A phenylalanine on a surface loop is the landmark of this site, with two tryptophans nearby and the edge of a β-strand alongside. The target is a tRNA (guanosine-2'-O-)-methyltransferase from Actinomycetes, and the binder is a 63-residue miniprotein. All structures and effects here are computed: a prediction of the interface decides each outcome, and nothing is assayed.

Target sequence: MSPRRAASAAASPSIRVRPRRELRRDRRRRSHACWDHLIAAPLWPLHGANLGTLLRTCDAVGACMAVPRFGWVTEALRRGDTLRRPVCVHWVNDPLGWLERQRDRGSQVIGVELADEAVRLGDLPAARARTVAVLGHERDGIAPEALDLLDLAVEIPMVGTGHSLNVAVAGSLVLYKLAGLL

Starting binder: DLLEKLLKYFKKNHPGYYSYFKKKAESDDPDEKKELQEFLLKSINSPKPKEEGGIYFIDDDNQ

Computed backbone of the complex, before any changes:
Amino acid sequence: MSPRRAASAAASPSIRVRPRRELRRDRRRRSHACWDHLIAAPLWPLHGANLGTLLRTCDAVGACMAVPRFGWVTEALRRGDTLRRPVCVHWVNDPLGWLERQRDRGSQVIGVELADEAVRLGDLPAARARTVAVLGHERDGIAPEALDLLDLAVEIPMVGTGHSLNVAVAGSLVLYKLAGLL
Amino acid sequence: DLLEKLLKYFKKNHPGYYSYFKKKAESDDPDEKKELQEFLLKSINSPKPKEEGGIYFIDDDNQ
Repeated sequence: MSPRRAASAAASPSIRVRPRRELRRDRRRRSHACWDHLIAAPLWPLHGANLGTLLRTCDAVGACMAVPRFGWVTEALRRGDTLRRPVCVHWVNDPLGWLERQRDRGSQVIGVELADEAVRLGDLPAARARTVAVLGHERDGIAPEALDLLDLAVEIPMVGTGHSLNVAVAGSLVLYKLAGLL
Repeated sequence: DLLEKLLKYFKKNHPGYYSYFKKKAESDDPDEKKELQEFLLKSINSPKPKEEGGIYFIDDDNQ
């Protein structure tokens, strides 16, 4: 027999990819029934691919979504629509009025923005009340007229010299923090 | 001027967005104005969404 004692392969045997049926069982036990307490609101123009990605994130964290009533939005959301459960999507034609109404309902309105007094993502607590996370245009940020409607600004620290994070990536990070999953 | 026609459409059909786009249209950067024009044009030419699959639409008409 070969003299090479098997160096048993040094594969990392502690890494096990869980089967999909096991993941579904775990998620069923932890199913989140309430969608209306966390809303992702990309209300100012975005690239269409980002809306589909955000839709999937909303499903993952148990959030609703609020989007502009523009013609191209249907196709953008279709790109993410492989969900087994519905995600509520609010059609919004008046973003400032809509945000004011959310605040009047007692919702916290959070914006993802580089602003004075912004909370760093790592310090953002999980949402304790109904929360709307406003996402702005990737280049232009949140519309200036809406800044006065924010109760809190959240910044995502960056080390690199790139212009900004993709808005779907930024939204997903904030949503996971707000949902208490990070 | 196509951009002016698109802004007029938005003033009528998306009044809550009009001020935002009007301000962007005042940019001195012709690339930004071209980008805005293309975005607005795309925004008027799609059918209404269908409620099916994993999406449930709520119409929060705030005009």

The binder begins with its three helices gathered around that landmark, the target's Phe70, while binder residues 54 to 60 run along the target strand. Each step edits the best design so far and is compared with it.

## Step 1: positions 17 and 56

With p.Tyr17Ile/p.Tyr56Trp, the design is expected to be a much weaker binder. Binder Tyr17, in helix 2, normally lies among the target's Leu43, Trp44, Pro68, Phe70, Asn93 and Pro95, and hydrogen-bonds to the Leu43 backbone. Isoleucine has neither its ring nor its hydroxyl, and Trp56 adds bulk to the binder's strand. No reliable pose emerges to separate these effects, and the starting design stays.

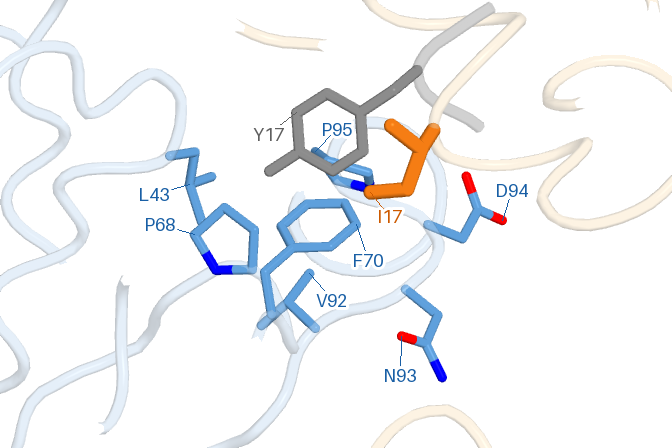
The p.Tyr17Ile edit near target Leu43, Pro68 and Phe70, with the old side chain gray, the new one orange and target residues blue. Throughout, dashed lines are the polar contacts of just the one model drawn; the text goes by what most predictions agree on, which may be fewer bonds.

## Step 2: positions 56 and 63

The pair p.Tyr56Phe/p.Gln63His leaves predicted binding about the same. Binder Phe56 stops packing against target Cys88 but keeps the backbone hydrogen bonds to Val87 and Val89, which need no particular side chain. At the binder's tail, Gln63 only grazes target Asp94, so His63 has little to lose. Binder Asn13 and His14 also release target Asn93. Neither edit is kept.

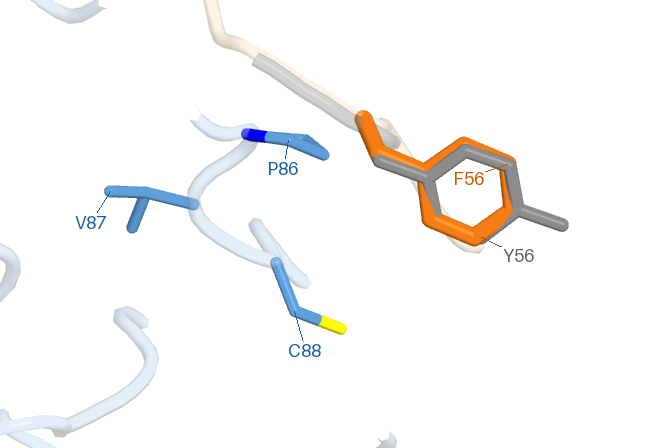
The p.Tyr56Phe edit beside target Pro86, Val87 and Cys88.

## Step 3: positions 24 and 56

By the model, p.Lys24Met/p.Tyr56Phe is less likely to bind. Binder Lys24, in helix 2, forms a salt bridge with target Asp140, whereas uncharged methionine just brushes His137 and Asp140. Phe56 and the losses at target Asn93 were tolerated in step 2, so the missing charge is the likelier cause. The starting design remains.

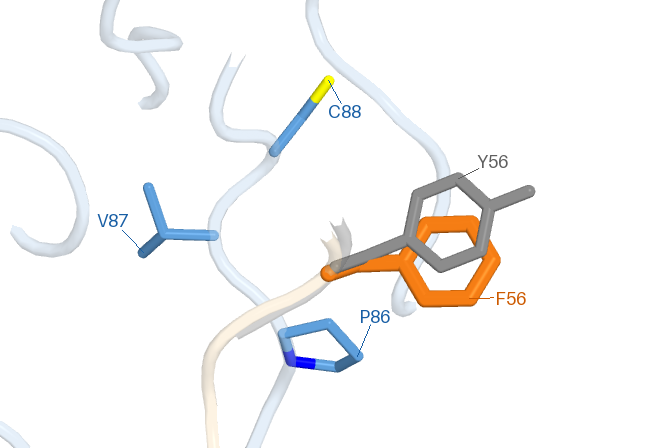
The p.Tyr56Phe edit with target residues Pro86 to Cys88.

## Step 4: positions 27 and 56

The edits p.Ser27Thr/p.Tyr56Arg give what is expected to be a stronger binder. The binder's loop position 27 has no lasting target contact before or after. Arg56 preserves the strand pairing and rests against target Pro86, where tyrosine touched Cys88. Its long, charged side chain may suit an exposed strand edge, but this small shift hardly explains the gain, and neither edit is tested alone. Both enter the best design so far.

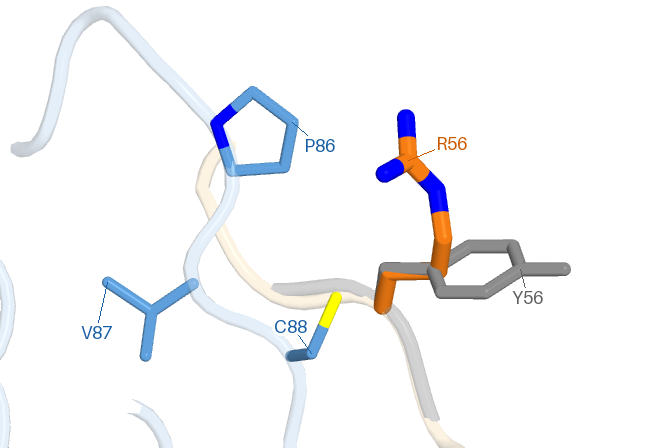
The p.Tyr56Arg edit next to target Pro86, Val87 and Cys88.

## Step 5: positions 17 and 42

Introducing p.Tyr17Leu/p.Lys42Tyr makes binding far less likely, by the model, and no dependable pose is found. Binder Leu17 is hydrophobic but cannot reproduce tyrosine's flat face or its hydrogen bond. Replacing Lys42 in helix 3 also disturbs a side chain that lies against target Trp72. Either could matter, and both edits are dropped.

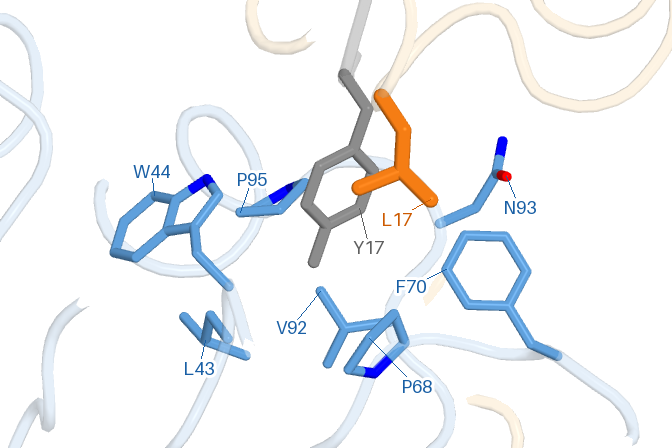
The p.Tyr17Leu edit among target Leu43, Trp44, Pro68 and Phe70.

## Step 6: positions 46 and 49

With p.Ser46Arg/p.Pro49Val, the design is expected to be a much stronger binder. Both edits lie in the loop joining the binder's helix 3 to its strand. Ser46 hydrogen-bonds to the backbone of target Arg69; Arg46 instead reaches target Asn93, despite bringing its positive charge close to Arg69. Val49 only skims target Thr74 and Trp91, against which proline packed.

The neighbors change too. Binder Asn45 gains a backbone hydrogen bond to target Gly71, and binder Pro47 both packs against Arg69 and bonds through its backbone, while binder Asn13 and His14 give up their bonds to Asn93. Removing a rigid proline and lengthening residue 46 may together let the loop seat better. Both edits are carried forward.

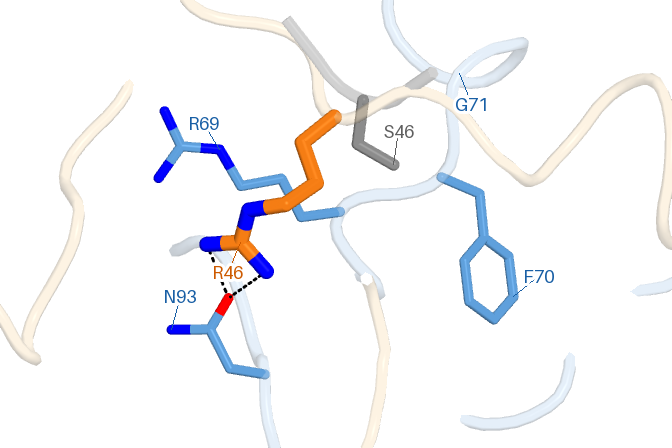
The p.Ser46Arg edit near target Arg69, Phe70, Gly71 and Asn93.

## Step 7: positions 49 and 56

A much weaker binder is expected from p.Val49Pro/p.Arg56Asn. Binder Asn56 keeps the backbone pairing, although asparagine generally favors strands less than arginine does. The restored Pro49 merely grazes target Arg78, while binder Arg46 loses its bond to target Asn93 and Pro47 its bond to Arg69. This suggests that proline disrupts the loop's new arrangement, though Asn56 may contribute. The step 6 design stays.

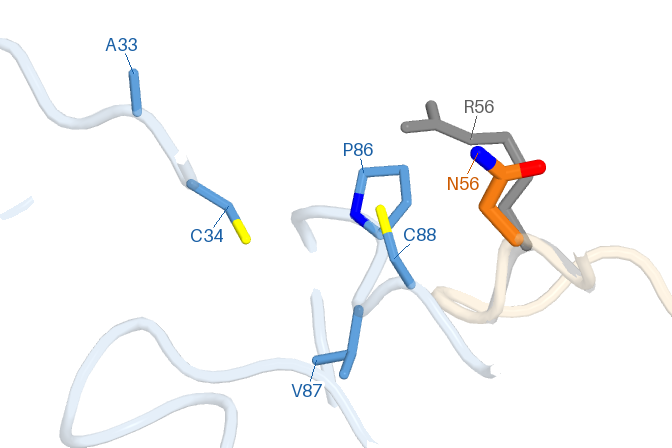
The p.Arg56Asn edit with target Ala33, Cys34 and Pro86 to Cys88.

## Step 8: positions 17 and 57

The variant p.Tyr17Phe/p.Phe57Trp is less likely to bind, by the model. Binder Phe17 retains most of the ring's packing but loses both the hydrogen bond and the packing with target Leu43. On the binder's strand, Trp57 touches the same target residues as phenylalanine: Thr74, Leu77, Val89 and Trp91. Binder Glu52 also loses its salt bridge to target Arg78. The missing hydroxyl is a plausible cause, but it is not isolated. Neither edit is retained.

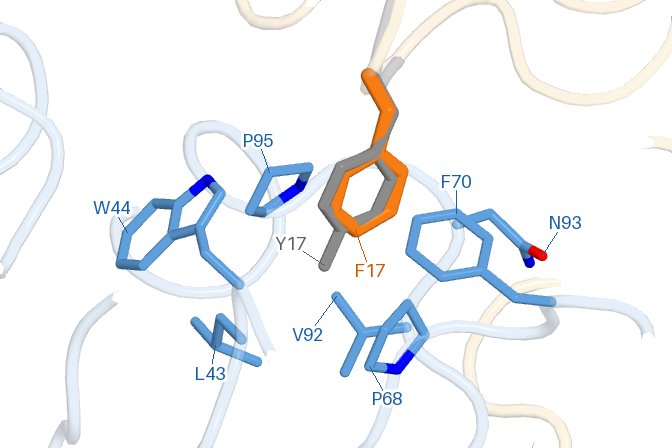
The p.Tyr17Phe edit among target Leu43, Trp44, Phe70 and Pro95.

## Step 9: positions 43 and 48

For p.Ser43Leu/p.Lys48Tyr, the model makes binding much less likely and offers no trustworthy pose. Binder Ser43, in helix 3, sits against target Phe70 and hydrogen-bonds to Gly71 and Trp72. Leucine has no hydroxyl and may crowd this close approach. Binder Lys48 has only a glancing contact with target Arg69, so position 43 is the stronger suspect. The pair is discarded.

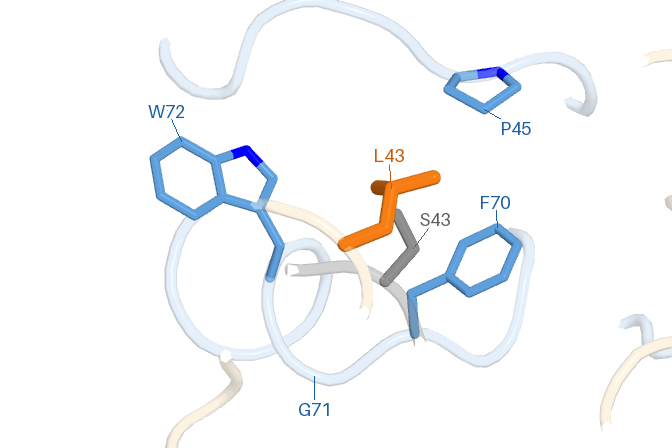
The p.Ser43Leu edit beside target Pro45, Phe70, Gly71 and Trp72.

## Step 10: positions 17 and 21

The combination p.Tyr17Val/p.Phe21Val is expected to be a far weaker binder. Binder Val17 keeps only target Phe70 from tyrosine's broad set of partners, and Val21 touches Trp44 in place of Phe70. Binder Phe10 and His14 lose Phe70 as well. Small, branched side chains probably leave the aromatic cluster underfilled, and they also suit helices poorly. Both edits are set aside.

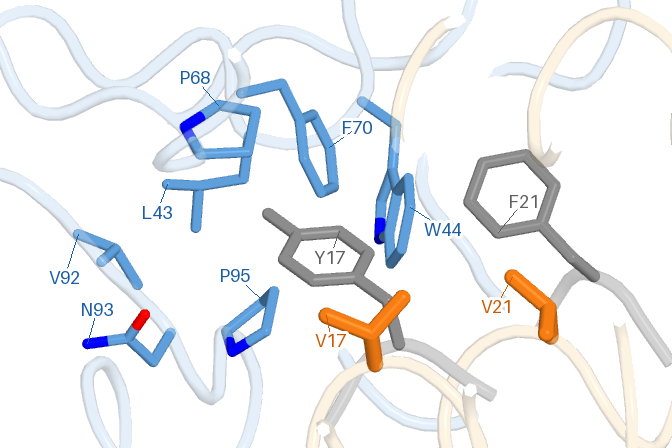
The p.Tyr17Val/p.Phe21Val edits near target Trp44, Pro68 and Phe70.

## Step 11: positions 17 and 52

Binding becomes far less likely, by the model, with p.Tyr17Met/p.Glu52Lys. Methionine offers the binder length but no ring or hydroxyl at position 17. In the binder's loop, Lys52 puts a positive charge where glutamate paired with target Arg78. Without a settled pose, the two effects cannot be weighed. The best design so far is unchanged.

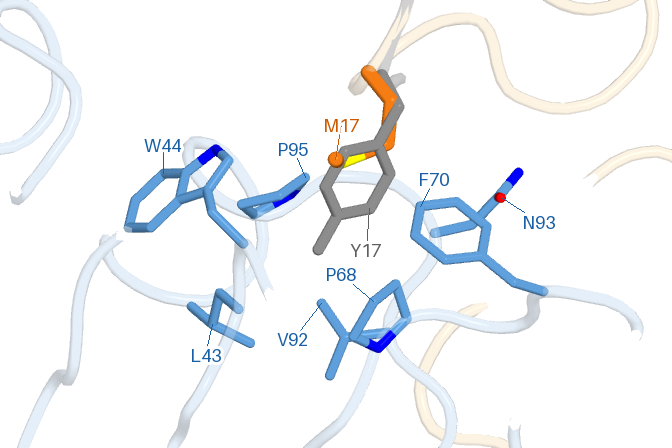
The p.Tyr17Met edit among target Leu43, Trp44, Phe70 and Asn93.

## Step 12: positions 23 and 24

The neighboring edits p.Lys23Arg/p.Lys24Asn are expected to yield a much weaker binder. Binder Arg23 preserves the salt bridge to target Glu145. Asn24, short and neutral, loses both lysine's salt bridge to target Asp140 and its packing against His137. As in step 3, the evidence points to a need for reach and positive charge at position 24. Neither edit is kept.

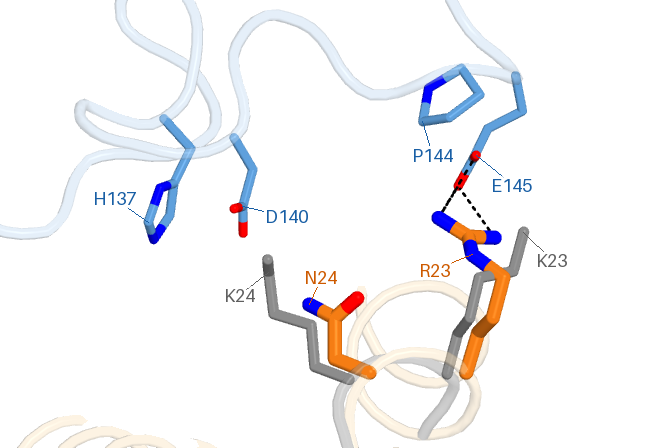
The p.Lys23Arg/p.Lys24Asn edits near target His137, Asp140 and Glu145.

## Step 13: positions 10 and 20

By the model, p.Phe10Leu/p.Tyr20His is much less likely to bind. In the binder's helix 1, Leu10 gives up phenylalanine's contact with target Phe70. In helix 2, the smaller, more polar His20 still meets target Trp44 but no longer reaches Ala143. Each edit plausibly thins the hydrophobic packing, and both are dropped.

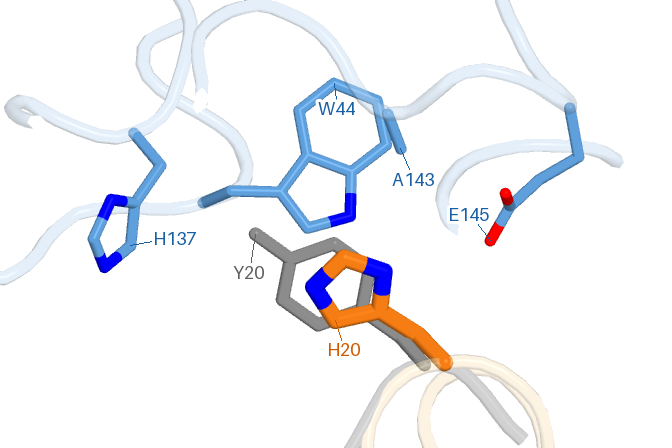
The p.Tyr20His edit beside target Trp44, His137, Ala143 and Glu145.

## Step 14: positions 17 and 24

With p.Tyr17Asn/p.Lys24Trp, a far weaker binder is expected, and no credible pose appears. Binder Asn17 can form hydrogen bonds but is probably too short and polar to fill tyrosine's place. Binder Trp24 cannot form the salt bridge to target Asp140. The step 6 design stands.

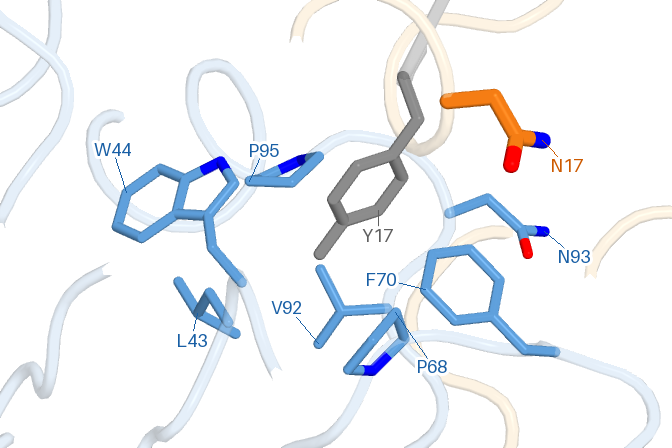
The p.Tyr17Asn edit among target Leu43, Pro68, Phe70 and Pro95.

## Step 15: positions 20 and 35

The pair p.Tyr20Asn/p.Glu35Val leaves the design far less likely to bind, by the model. Binder Asn20 scarcely reaches target Trp44 and loses Ala143, while Val35 in helix 3 removes the salt bridge to target Arg139. The binder's loop also lets go of target Asn93 and Arg69, so the disturbance seems to spread beyond the edited positions. Neither edit is carried forward.

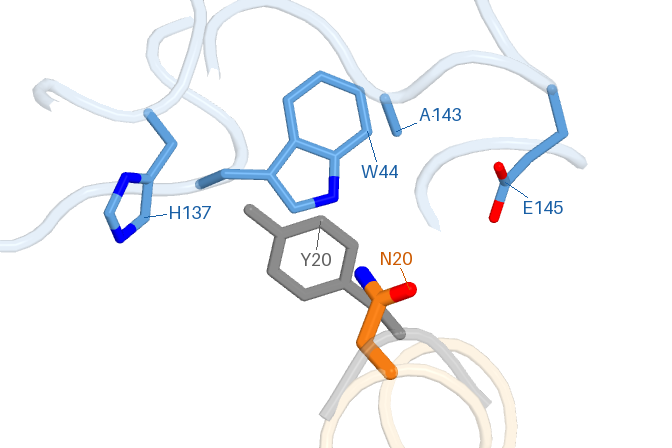
The p.Tyr20Asn edit near target Trp44, His137 and Ala143.

## Step 16: positions 24 and 61

Making p.Lys24Tyr/p.Asp61Glu gives what is expected to be a much weaker binder. Binder Tyr24 finds no lasting partner in place of target His137 and Asp140. Binder Glu61 keeps aspartate's charge yet loses the hydrogen bond to target Asn93 and the salt bridge to Arg101, suggesting that length may matter too. The pose shifts, and binder Tyr17 loses its bond to target Leu43. New contacts from binder Tyr20 evidently do not compensate, and the pair is discarded.

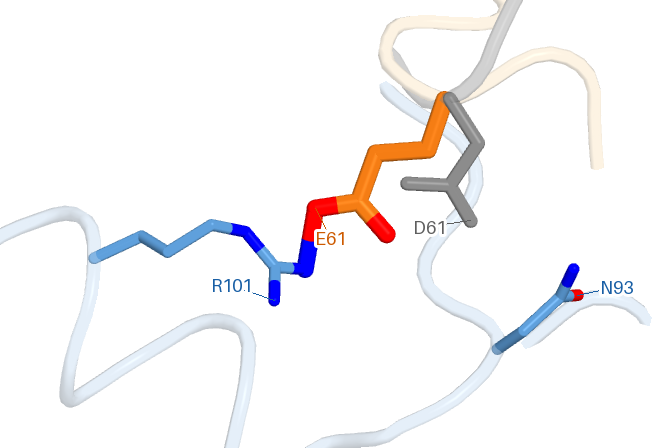
The p.Asp61Glu edit beside target Asn93 and Arg101.

## Step 17: positions 52 and 54

After p.Glu52Trp/p.Gly54Arg, the design is about as likely to bind as before, by the model. Binder Trp52 still lies against target Arg78, without the salt bridge. Binder Arg54 loses the backbone bond to target Asp81, keeps the one to Val87, and adds packing against Leu83 and Arg85. Gains and losses may cancel, and neither edit is adopted.

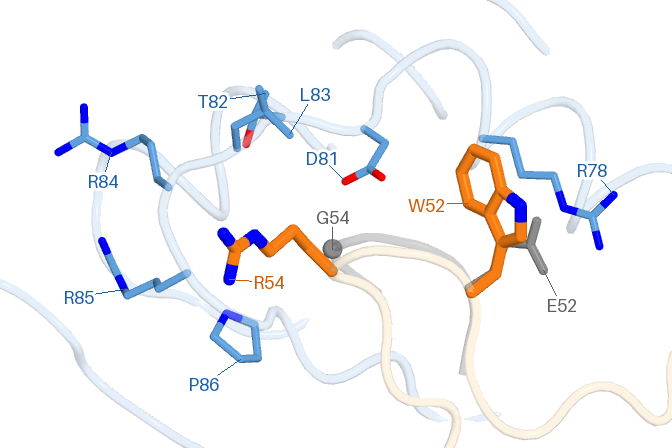
The p.Glu52Trp/p.Gly54Arg edits near target Arg78, Asp81, Leu83 and Arg85.

## The resulting design

The overall best comes from step 6 and carries p.Ser27Thr/p.Ser46Arg/p.Pro49Val/p.Tyr56Arg. It has a confidently modelled interface and is expected to be a much stronger binder than the starting design.

Final binder: DLLEKLLKYFKKNHPGYYSYFKKKAETDDPDEKKELQEFLLKSINRPKVKEEGGIRFIDDDNQ

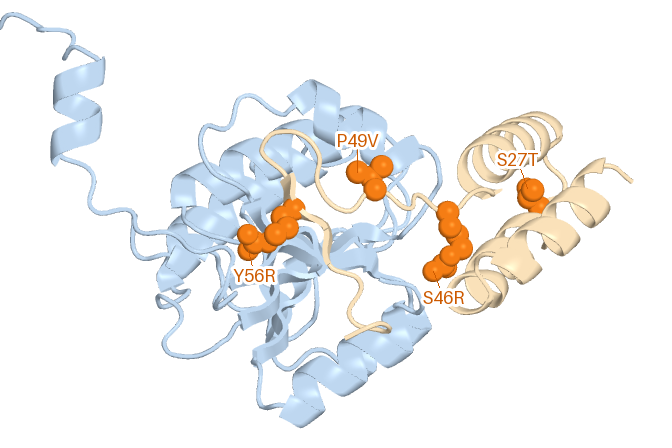
The whole final complex, with the target pale blue, the binder pale orange and side chains that differ from the start as orange spheres.

## What this target wants

The predictions favor an aromatic cluster around target Phe70 and Trp44, built from binder Phe10, Tyr17, Tyr20, Phe21 and Phe39. Tyr17 appears central, supplying both a ring and a hydroxyl. Every variant replacing it fares worse, although each carries a second edit. Beside the cluster, a small polar residue at binder position 43 seems to suit target Gly71 and Trp72.

Around this core, the predictions favor complementary charges: binder Lys24 with target Asp140, a basic residue at 23 with Glu145, Glu35 with Arg139, and Asp61 with Arg101. In the binder's connecting loop, they favor Arg46 together with Val49.

The binder's strand pairs through its backbone with target Val87, Val89 and Trp91, and packs through hydrophobic Ile55, Phe57 and Ile58. Position 56 accepts aromatics or arginine, with arginine in the best design, and positions 52 and 54 tolerate larger side chains.

On these predictions, avoid shrinking the cluster's aromatics, removing the charge at 24, adding bulk at 43, or combining Pro49 with Asn56.